# Changing a minibinder against an Arthrobacter NTF2 fold protein

The target is the NTF2 fold immunity protein domain-containing protein from Arthrobacter.

Target sequence: MKLIAIDVRSKSNDPAVRAFVEFVDAMHDWELKNYSVIAPLLEYRRPAADELEDARRELARIFERHLVRGRGDRRRLDSNGIGYPPTYDADRDVIQLEKSVPGEVTFRYLQMVRPKSKLRFIVRKMADAWRLDRGEIYDARRSKWHQFVI

Starting binder: MKVIKVESKEELEEHLKGAEILKKVGDVILAKKKESPDDPPYYIVVAGKVVFILNPLIADEEGAYFLFEELIEEEAEER

Structure prediction before any mutation:
Amino acid sequence: MKLIAIDVRSKSNDPAVRAFVEFVDAMHDWELKNYSVIAPLLEYRRPAADELEDARRELARIFERHLVRGRGDRRRLDSNGIGYPPTYDADRDVIQLEKSVPGEVTFRYLQMVRPKSKLRFIVRKMADAWRLDRGEIYDARRSKWHQFVI
Amino acid sequence: MKVIKVESKEELEEHLKGAEILKKVGDVILAKKKESPDDPPYYIVVAGKVVFILNPLIADEEGAYFLFEELIEEEAEER
């Protein structure tokens, strides 16, 4: 299938693209904001438990708004944490349309900073909106896609 | 990053005007450009009629080569 590059800031983007970009931007803003709050606390050996719980609650709201109900892996905060540079950045990374069928769109996502991963995200049309169903990461050594913790 | 879909080879050539071509494989081009002597250089990756302009403040050389290699692989799969 031909991969079609997406201008993420185009006014002509269709609803599935707009929904996916909104998710990406929400995750970007969440990680950048919370990194800016939490990293200094850890550097100066200050307690951060309340700030981490606030970040966790904010993440849960992002998942509720943007993901298919029941999706979302709470392990994101446990396993991937909050880091810099952000995991997602629509102005940094390359997003391509990989597949579009009625009710389901797959986006290829090239993460342009370390670890420089090849990702893909499946977005589904739900009754109320287009929502993120799942993400996958490409393992080049095995030529296989595996679950990606969003 | 800016993604520009050009309509002609002439428009494509204008984006590459003054650029240093670092590598080319088929229709995929990796280039480096300065708009003026005072500006930091930035990377451009071309795949057919699509031009990727990488933001010099956040893009690194490794990222530019990563994109270049992925686009080569994508074109090979389409042929």
């Amino acid at each position: 299938m031909k991969l079609i590059a997406i201008d993420v800031r185009s006014k002509s983007n269709d609803p599935a693209v707009r929904a996916f970009v909104e998710f990406v931007d929400a995750m970007h803003d969440w990680e950048l904001k919370n990194y800016s709050v939490i990293a200094p606390l850890l550097e100066y050996r200050r307690p951060a438990a309340d700030e981490l719980e606030d970040a966790r609650r904010e993440l849960a709201r992002i998942f509720e708004r943007h993901l298919v109900r029941g999706r979302g892996d709470r392990r994101r905060l446990d396993s991937n944490g909050i880091g810099y540079p952000p995991t997602y950045d629509a102005d940094r990374d390359v997003i391509q349309l990989e597949k579009s069928v009625p009710g389901e769109v797959t986006f290829r996502y090239l993460q342009m900073v370390r670890p420089k991963s090849k990702l893909r995200f499946i977005v589904r049309k739900m009754a109320d909106a287009w929502r993120l169903d799942r993400g996958e990461i490409y393992d080049a050594r095995r030529s296989k896609w595996h679950q990606f913790v969003i | 990053m800016k993604v520009i879909k050009v309509e002609s080879k002439e428009e494509l050539e204008e984006h590459l005007k003054g650029a240093e071509i670092l590598k080319k494989v088929g229709d995929v081009i990796l280039a480096k450009k300065k708009e003026s002597p005072d500006d930091p250089p930035y990377y451009i990756v071309v795949a057919g009629k699509v031009v990727f302009i990488l933001n010099p403040l956040i893009a690194d050389e490794e990222g530019a080569y990563f994109l270049f290699e992925e686009l080569i692989e994508e074109e090979a799969e389409e042929r």

Every structure and binding effect described here is predicted by computation, and none has been measured.

## 1. F52L and L67W

Together, F52L and L67W are predicted to weaken binding greatly, so the start remains the running best. Binder F52, on strand 5, rests against target A5 and V94, while binder L67, on helix 2, covers target V94 and M112. The variant cannot be placed reliably, leaving its contacts unknown. Shrinking one side chain and enlarging the other may spoil their shared fit around target V94.

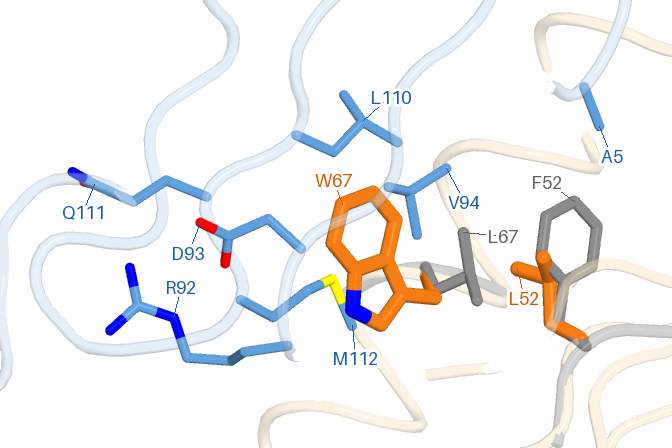
L67W and F52L, with the variant laid onto the earlier design's pose, show old side chains in gray, new ones in orange and target residues, including A5, V94 and M112, in blue. Dashes in these pictures mark polar contacts in a single prediction; the text counts only contacts that most of the models share.

## 2. G63S and F66W

With G63S and F66W, both on helix 2, predicted binding is improved, and this becomes the running best. Binder W66 keeps the phenylalanine's contacts with target L110, M112 and K116 and also reaches target S117. Binder S63, like the glycine, only grazes target M112 and K116.

The larger ring plausibly covers this patch more fully, outweighing losses such as the salt bridge from binder D60 to target K116, though the two changes cannot be credited separately.

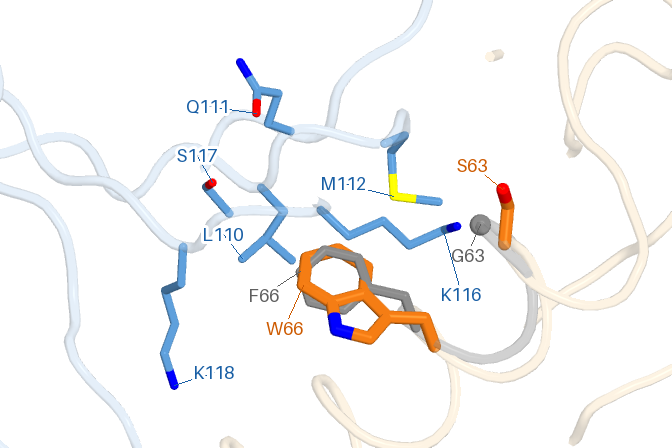
F66W and G63S are shown with target L110, M112, K116 and S117.

## 3. L54W and L71H

L54W with L71H comes out far behind in the prediction, and neither is kept. Binder L54, in a loop, only brushes target M112, as binder L71 on helix 2 does target Q96. The variant has no dependable pose, and such light contacts do not explain the loss. The leucines may matter for the binder's own packing.

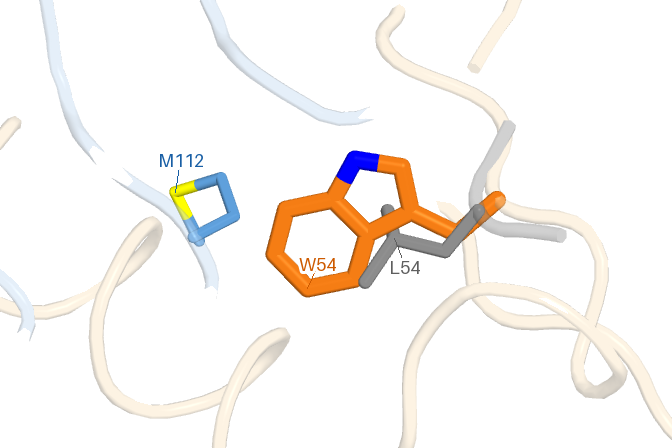
L54W is shown beside target M112.

## 4. V3A, K5R and E78R

The variant with V3A, K5R and E78R is much less likely to bind, by the model, and is dropped. On strand 1, binder V3 lies against target I6 and binder K5 hydrogen bonds to the backbone of target A5. Alanine hardly reaches this stretch, and arginine finds no lasting contact. On helix 2, binder R78 still meets target K2 but loses the glutamate's hydrogen bond to the backbone of target L3. Together, the changes probably loosen the hold on the target's N-terminal segment.

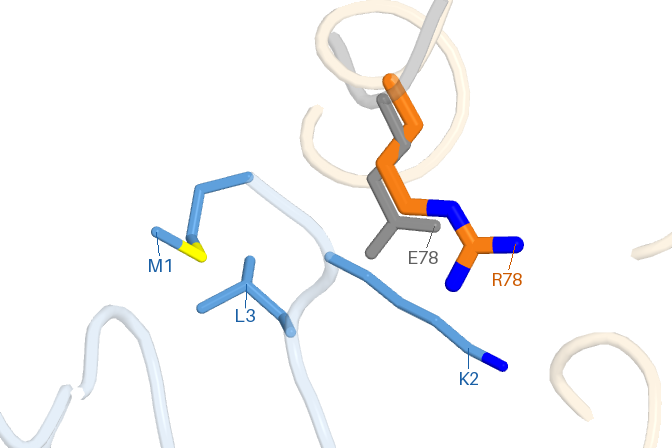
E78R is shown with target M1, K2 and L3.

## 5. L54M and E74D

Predicted binding is essentially unchanged by L54M and E74D, so the running best stands. Binder M54 skims target M112 just as leucine does. Binder D74, on helix 2, stays against target L3 but lacks the hydrogen bond to target Q96, presumably because aspartate is shorter. New backbone hydrogen bonds from binder M1 to target A90 and D93 may offset this and other losses.

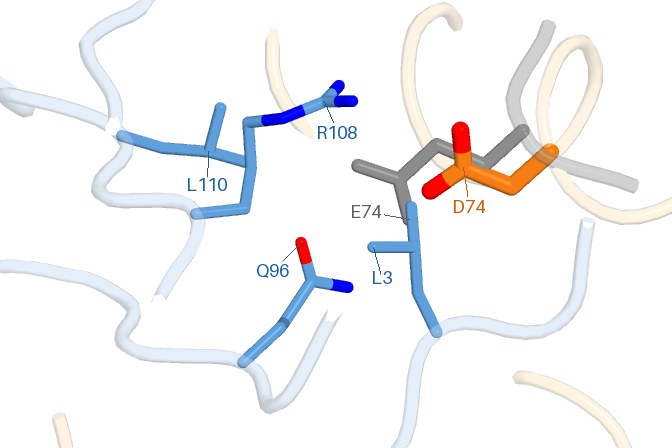
E74D is shown with target L3, Q96, R108 and L110.

## 6. K5Y, L54E and E70Q

Predicted affinity decreases sharply with K5Y, L54E and E70Q, and all are discarded. The binder adopts a different pose, with its Y5 against target L52, its Q70 faintly touching target E43 and Y44, and its E54 without a stable partner. Gone are the hydrogen bond from binder K5 to target A5 and the salt bridge from binder E70 to target K118. Losing these while putting a charge near hydrophobic target M112 may disfavor the original site.

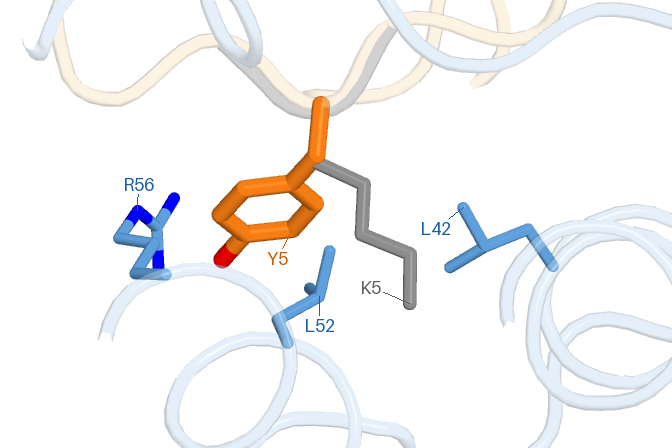
K5Y is shown near target L42, L52 and R56, with the old binder laid onto the new pose.

## 7. M1I and E74T

M1I plus E74T is predicted to weaken binding and is not carried forward. Binder I1 keeps the backbone hydrogen bond to target D91 and the contact with target M112, but trades target V94 for R92. Binder T74 touches target L3 without bonding to target Q96. The previous loss of that bond, in variant 5, comes with no net cost, so it may not be the whole explanation here.

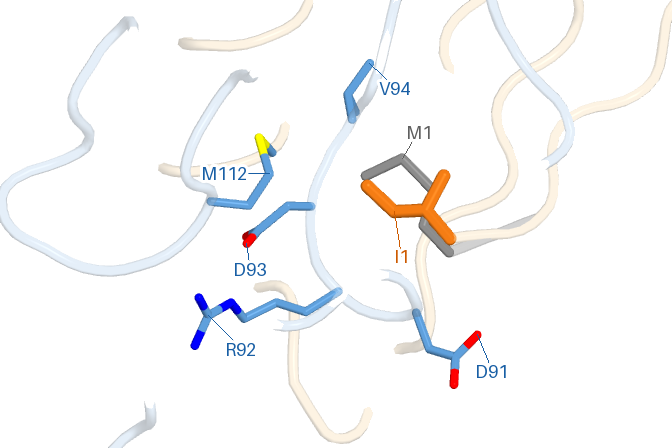
M1I is shown with target D91, R92, V94 and M112.

## 8. I58L and E74Q

I58L with E74Q comes out ahead in the prediction and becomes the running best. Binder L58, in a loop, keeps the isoleucine's contact with target R92 and adds target D91. Binder Q74 preserves both the packing against target L3 and the hydrogen bond to target Q96, offering glutamate's reach without its charge. Elsewhere, binder E70 settles against target L110 and K118, and binder V3 against target D7. Either change could account for the gain.

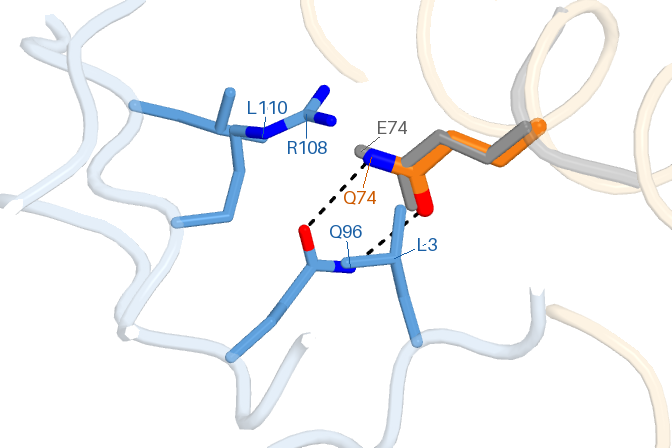
E74Q is shown with target L3, Q96, R108 and L110.

## 9. W66L and Q74E

After W66L and Q74E, predicted binding is greatly reduced, and the running best stays. Binder L66 holds only target K116, giving up target L110, M112 and S117. Binder F52 also leaves target V94, and binder L67 leaves target M112. Since binder E74 makes the same contacts as the glutamine, the missing ring is the likelier cause.

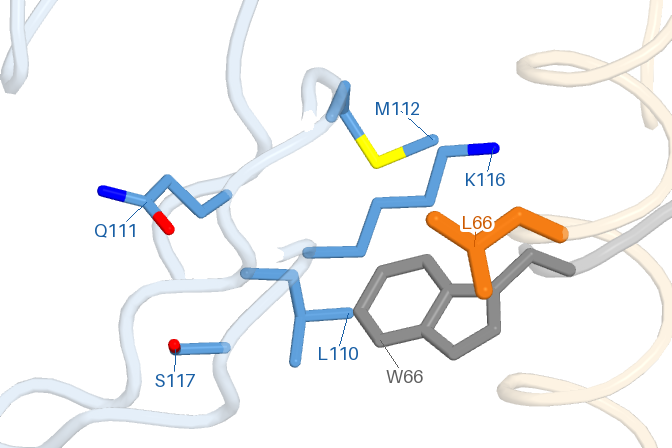
W66L is shown with target L110, M112, K116 and S117.

## 10. E73P and E78N

E73P and E78N make the design far less likely to bind, by the model, and are set aside. Binder E73 has only a marginal contact with target K118 to lose, but proline lacks the backbone NH that a helix needs. Binder N78 no longer rests on target K2, only brushing target M1, and the unchanged binder Q74 loses target L3 and Q96. This pattern suggests that the end of helix 2 is distorted.

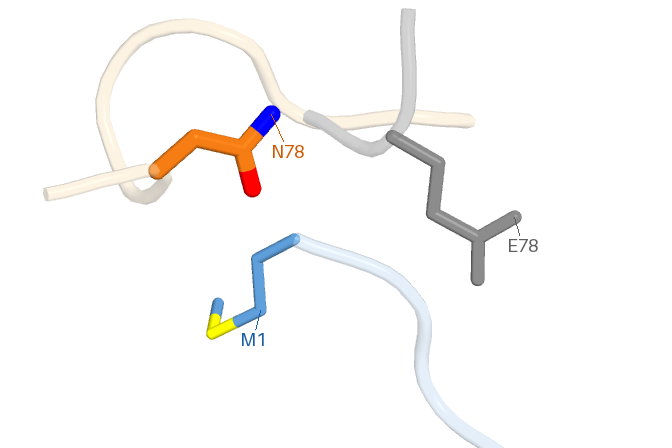
E78N is shown near target M1, with the old binder laid onto the new pose.

## 11. K5F, L54F and E78K

Combining K5F, L54F and E78K decreases predicted affinity, so none is kept. Binder F5 lies along target A5, I6 and D7, binder F54 presses on target M112, and binder K78 still meets target K2. However, the lysine's hydrogen bond to target A5 disappears, as do the backbone bond from binder M1 to target D91 and the packing of binder V3. The added aromatic surface apparently does not repay these losses.

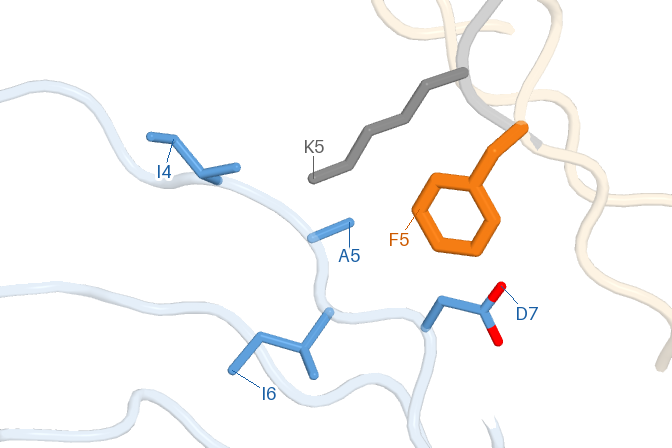
K5F is shown with target I4, A5, I6 and D7.

## 12. E70M and E78V

The E70M and E78V variant comes out behind in the prediction and is dropped. Binder M70 retains target L110 but loses both the packing and the salt bridge with target K118, while binder V78 stays against target K2. Binder E73 picks up a salt bridge to target K118, but that may be a poor substitute for a glutamate that both packs against the lysine and pairs with its charge.

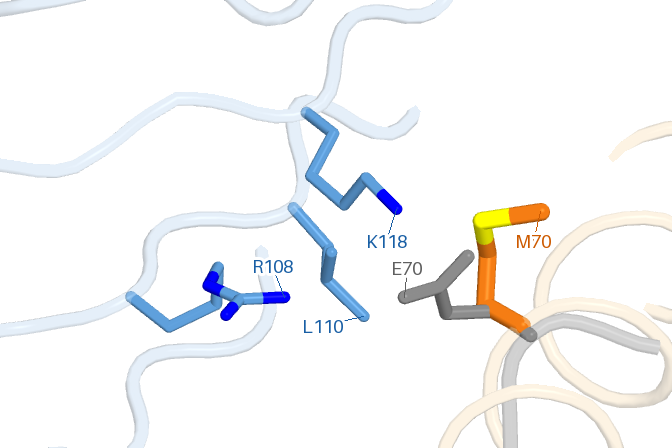
E70M is shown with target R108, L110 and K118.

## 13. S63M and W66V

S63M and W66V are predicted to weaken binding severely, leaving the running best in place. In that design, binder S63 now hydrogen bonds to the backbone of target M112. Methionine replaces this bond with packing against target R92 and M112. Binder V66 reaches target M112 and K116 but not L110 or S117, and binder F52 and L67 lose the same contacts as in variant 9. Extra bulk at binder position 63 does not appear to make up for the ring.

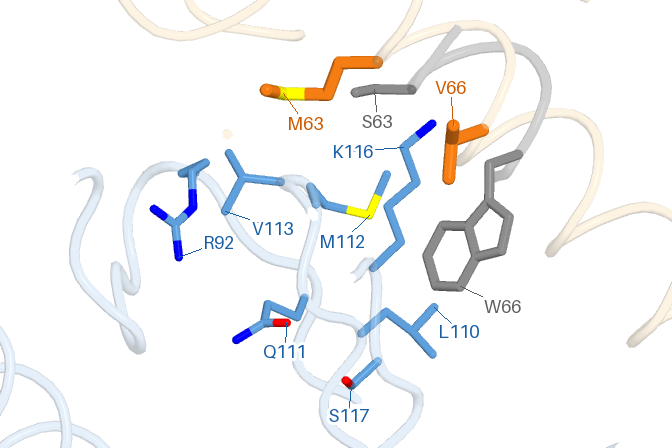
W66V and S63M are shown with target R92, L110, M112 and K116.

## 14. M1I, E62S and E78K

Predicted binding is reduced by M1I, E62S and E78K, which are not retained. Binder E62, on helix 2, forms salt bridges with target R114 and K116, whereas serine offers only a hydrogen bond to the lysine. Binder I1 keeps target D91 and V94 but loses target M112, and binder K78 merely grazes target M1 and K2. Poorer charge pairing is a reasonable explanation, though any of the changes may contribute.

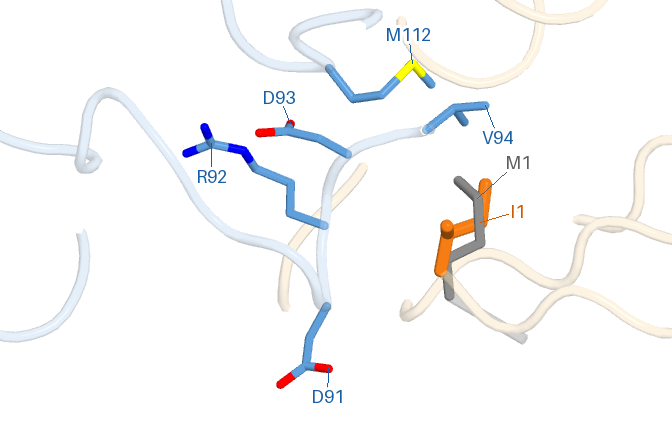
M1I is shown beside target D91, V94 and M112.

## 15. W66V and Q74E

With W66V and Q74E, predicted affinity decreases steeply, and the running best holds. Binder V66 touches only target K116, while binder E74 keeps the glutamine's contacts with target L3 and Q96. Binder F52 again slips off target V94. As with leucine in variant 9, a hydrophobic side chain alone seems insufficient where tryptophan spans the patch.

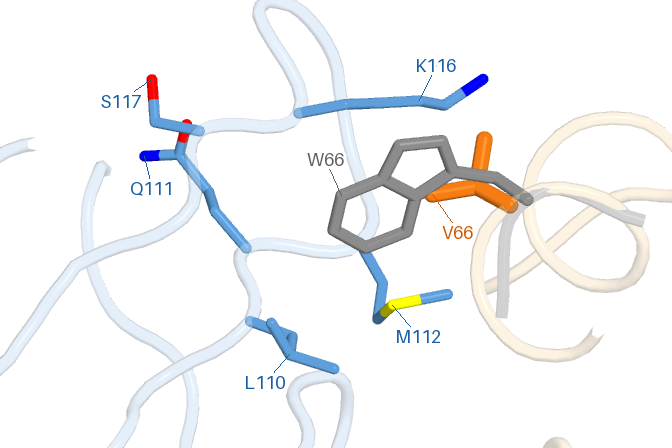
W66V is shown with target L110, M112, K116 and S117.

## 16. F52Y, A59T and E73K

F52Y, A59T and E73K are together predicted to strengthen binding, making this the running best. Binder Y52 keeps an aromatic ring against target A5 and V94. Binder T59, in a loop, lightly touches target R92 and M112 where alanine has no lasting contact, and binder K73 gives up a faint contact with target K118.

The clearer gains lie elsewhere: binder K5 and V50 close onto target A5, and binder M1 onto target R92. The binder may sit more snugly overall, but no single change can be credited.

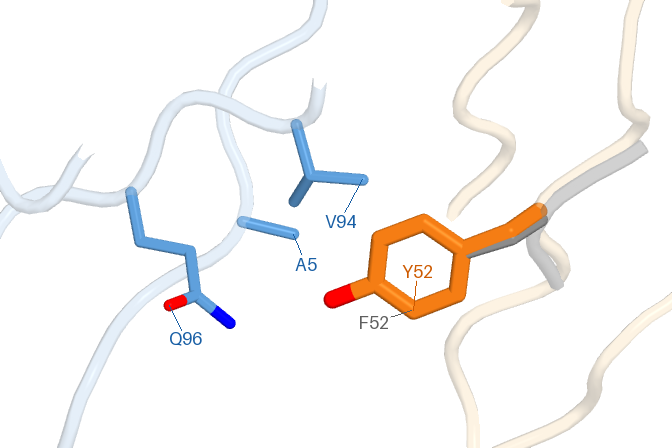
F52Y is shown with target A5, V94 and Q96.

## 17. Y52M and W66V

Y52M with W66V falls far behind in the prediction and is discarded. Binder M52 loses target V94 and scarcely reaches target A5, while binder V66 keeps only target K116. Binder M1 also loses packing, and binder K5 its hydrogen bond. Removing both rings probably undermines the hydrophobic center of the interface, although the share due to Y52M is unclear, as the other W66V variants also fare badly.

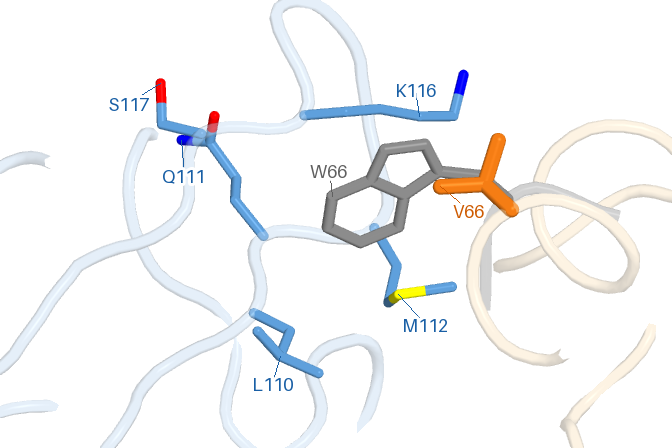
W66V is shown beside target L110, Q111, M112, K116 and S117.

## 18. D38E and D39E

D38E and D39E leave predicted binding about the same and are not adopted. Neither binder loop position makes lasting contact with the target before or after, and both keep their charge. Binder M1 loses its contact with target M112 at no evident cost.

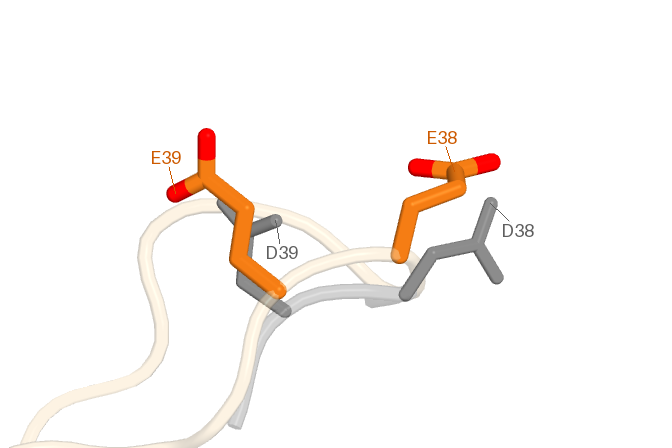
D38E and D39E are shown with no target residue close enough to be drawn.

## The overall best design

Variant 16 is the overall best and comes out far ahead of the start in the prediction. It carries F52Y, I58L, A59T, G63S, F66W, E73K and E74Q, and its interface is modelled with confidence.

Final binder: MKVIKVESKEELEEHLKGAEILKKVGDVILAKKKESPDDPPYYIVVAGKVVYILNPLLTDEESAYWLFEELIKQEAEER

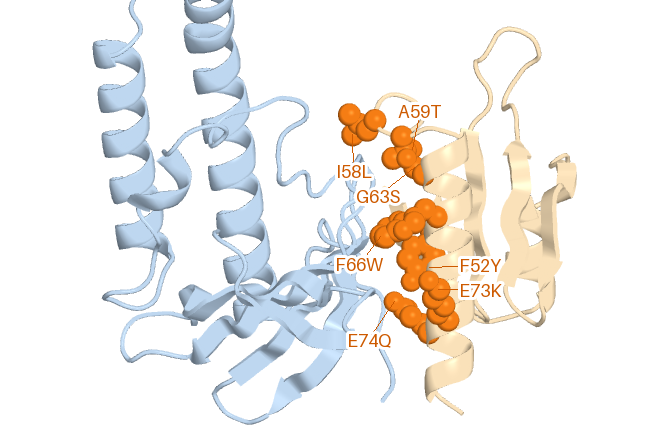
The whole final complex is shown with the target in pale blue, the binder in pale orange and the side chains that differ from the start as orange spheres.

## What this target wants from a binder

The predictions favor broad hydrophobic cover of target A5, V94, L110 and M112. The binder supplies it with tryptophan at 66, an aromatic ring at 52, leucine at 67 and methionine at 1. Binder position 66 has the most consistent evidence: every variant with leucine or valine there falls far behind, although each carries another change too.

Around this center, the favored design pairs binder E62 with target R114 and K116, and binder E70 with target K118. It hydrogen bonds to the target backbone through the main chain of binder M1 and through binder K5 and S63. At the edges, binder Q74 has the reach to bond with target Q96, binder L58 rests on target D91 and R92, and binder V3, V50 and E78 hold the target's N-terminal segment.

The predictions argue against shrinking the central rings, removing the acids that face basic target residues, trading backbone hydrogen bonds for bulk, and placing proline in helix 2. Variants with tryptophan at binder position 54 or 67 also fare poorly, so a large ring seems useful only where the surface suits it.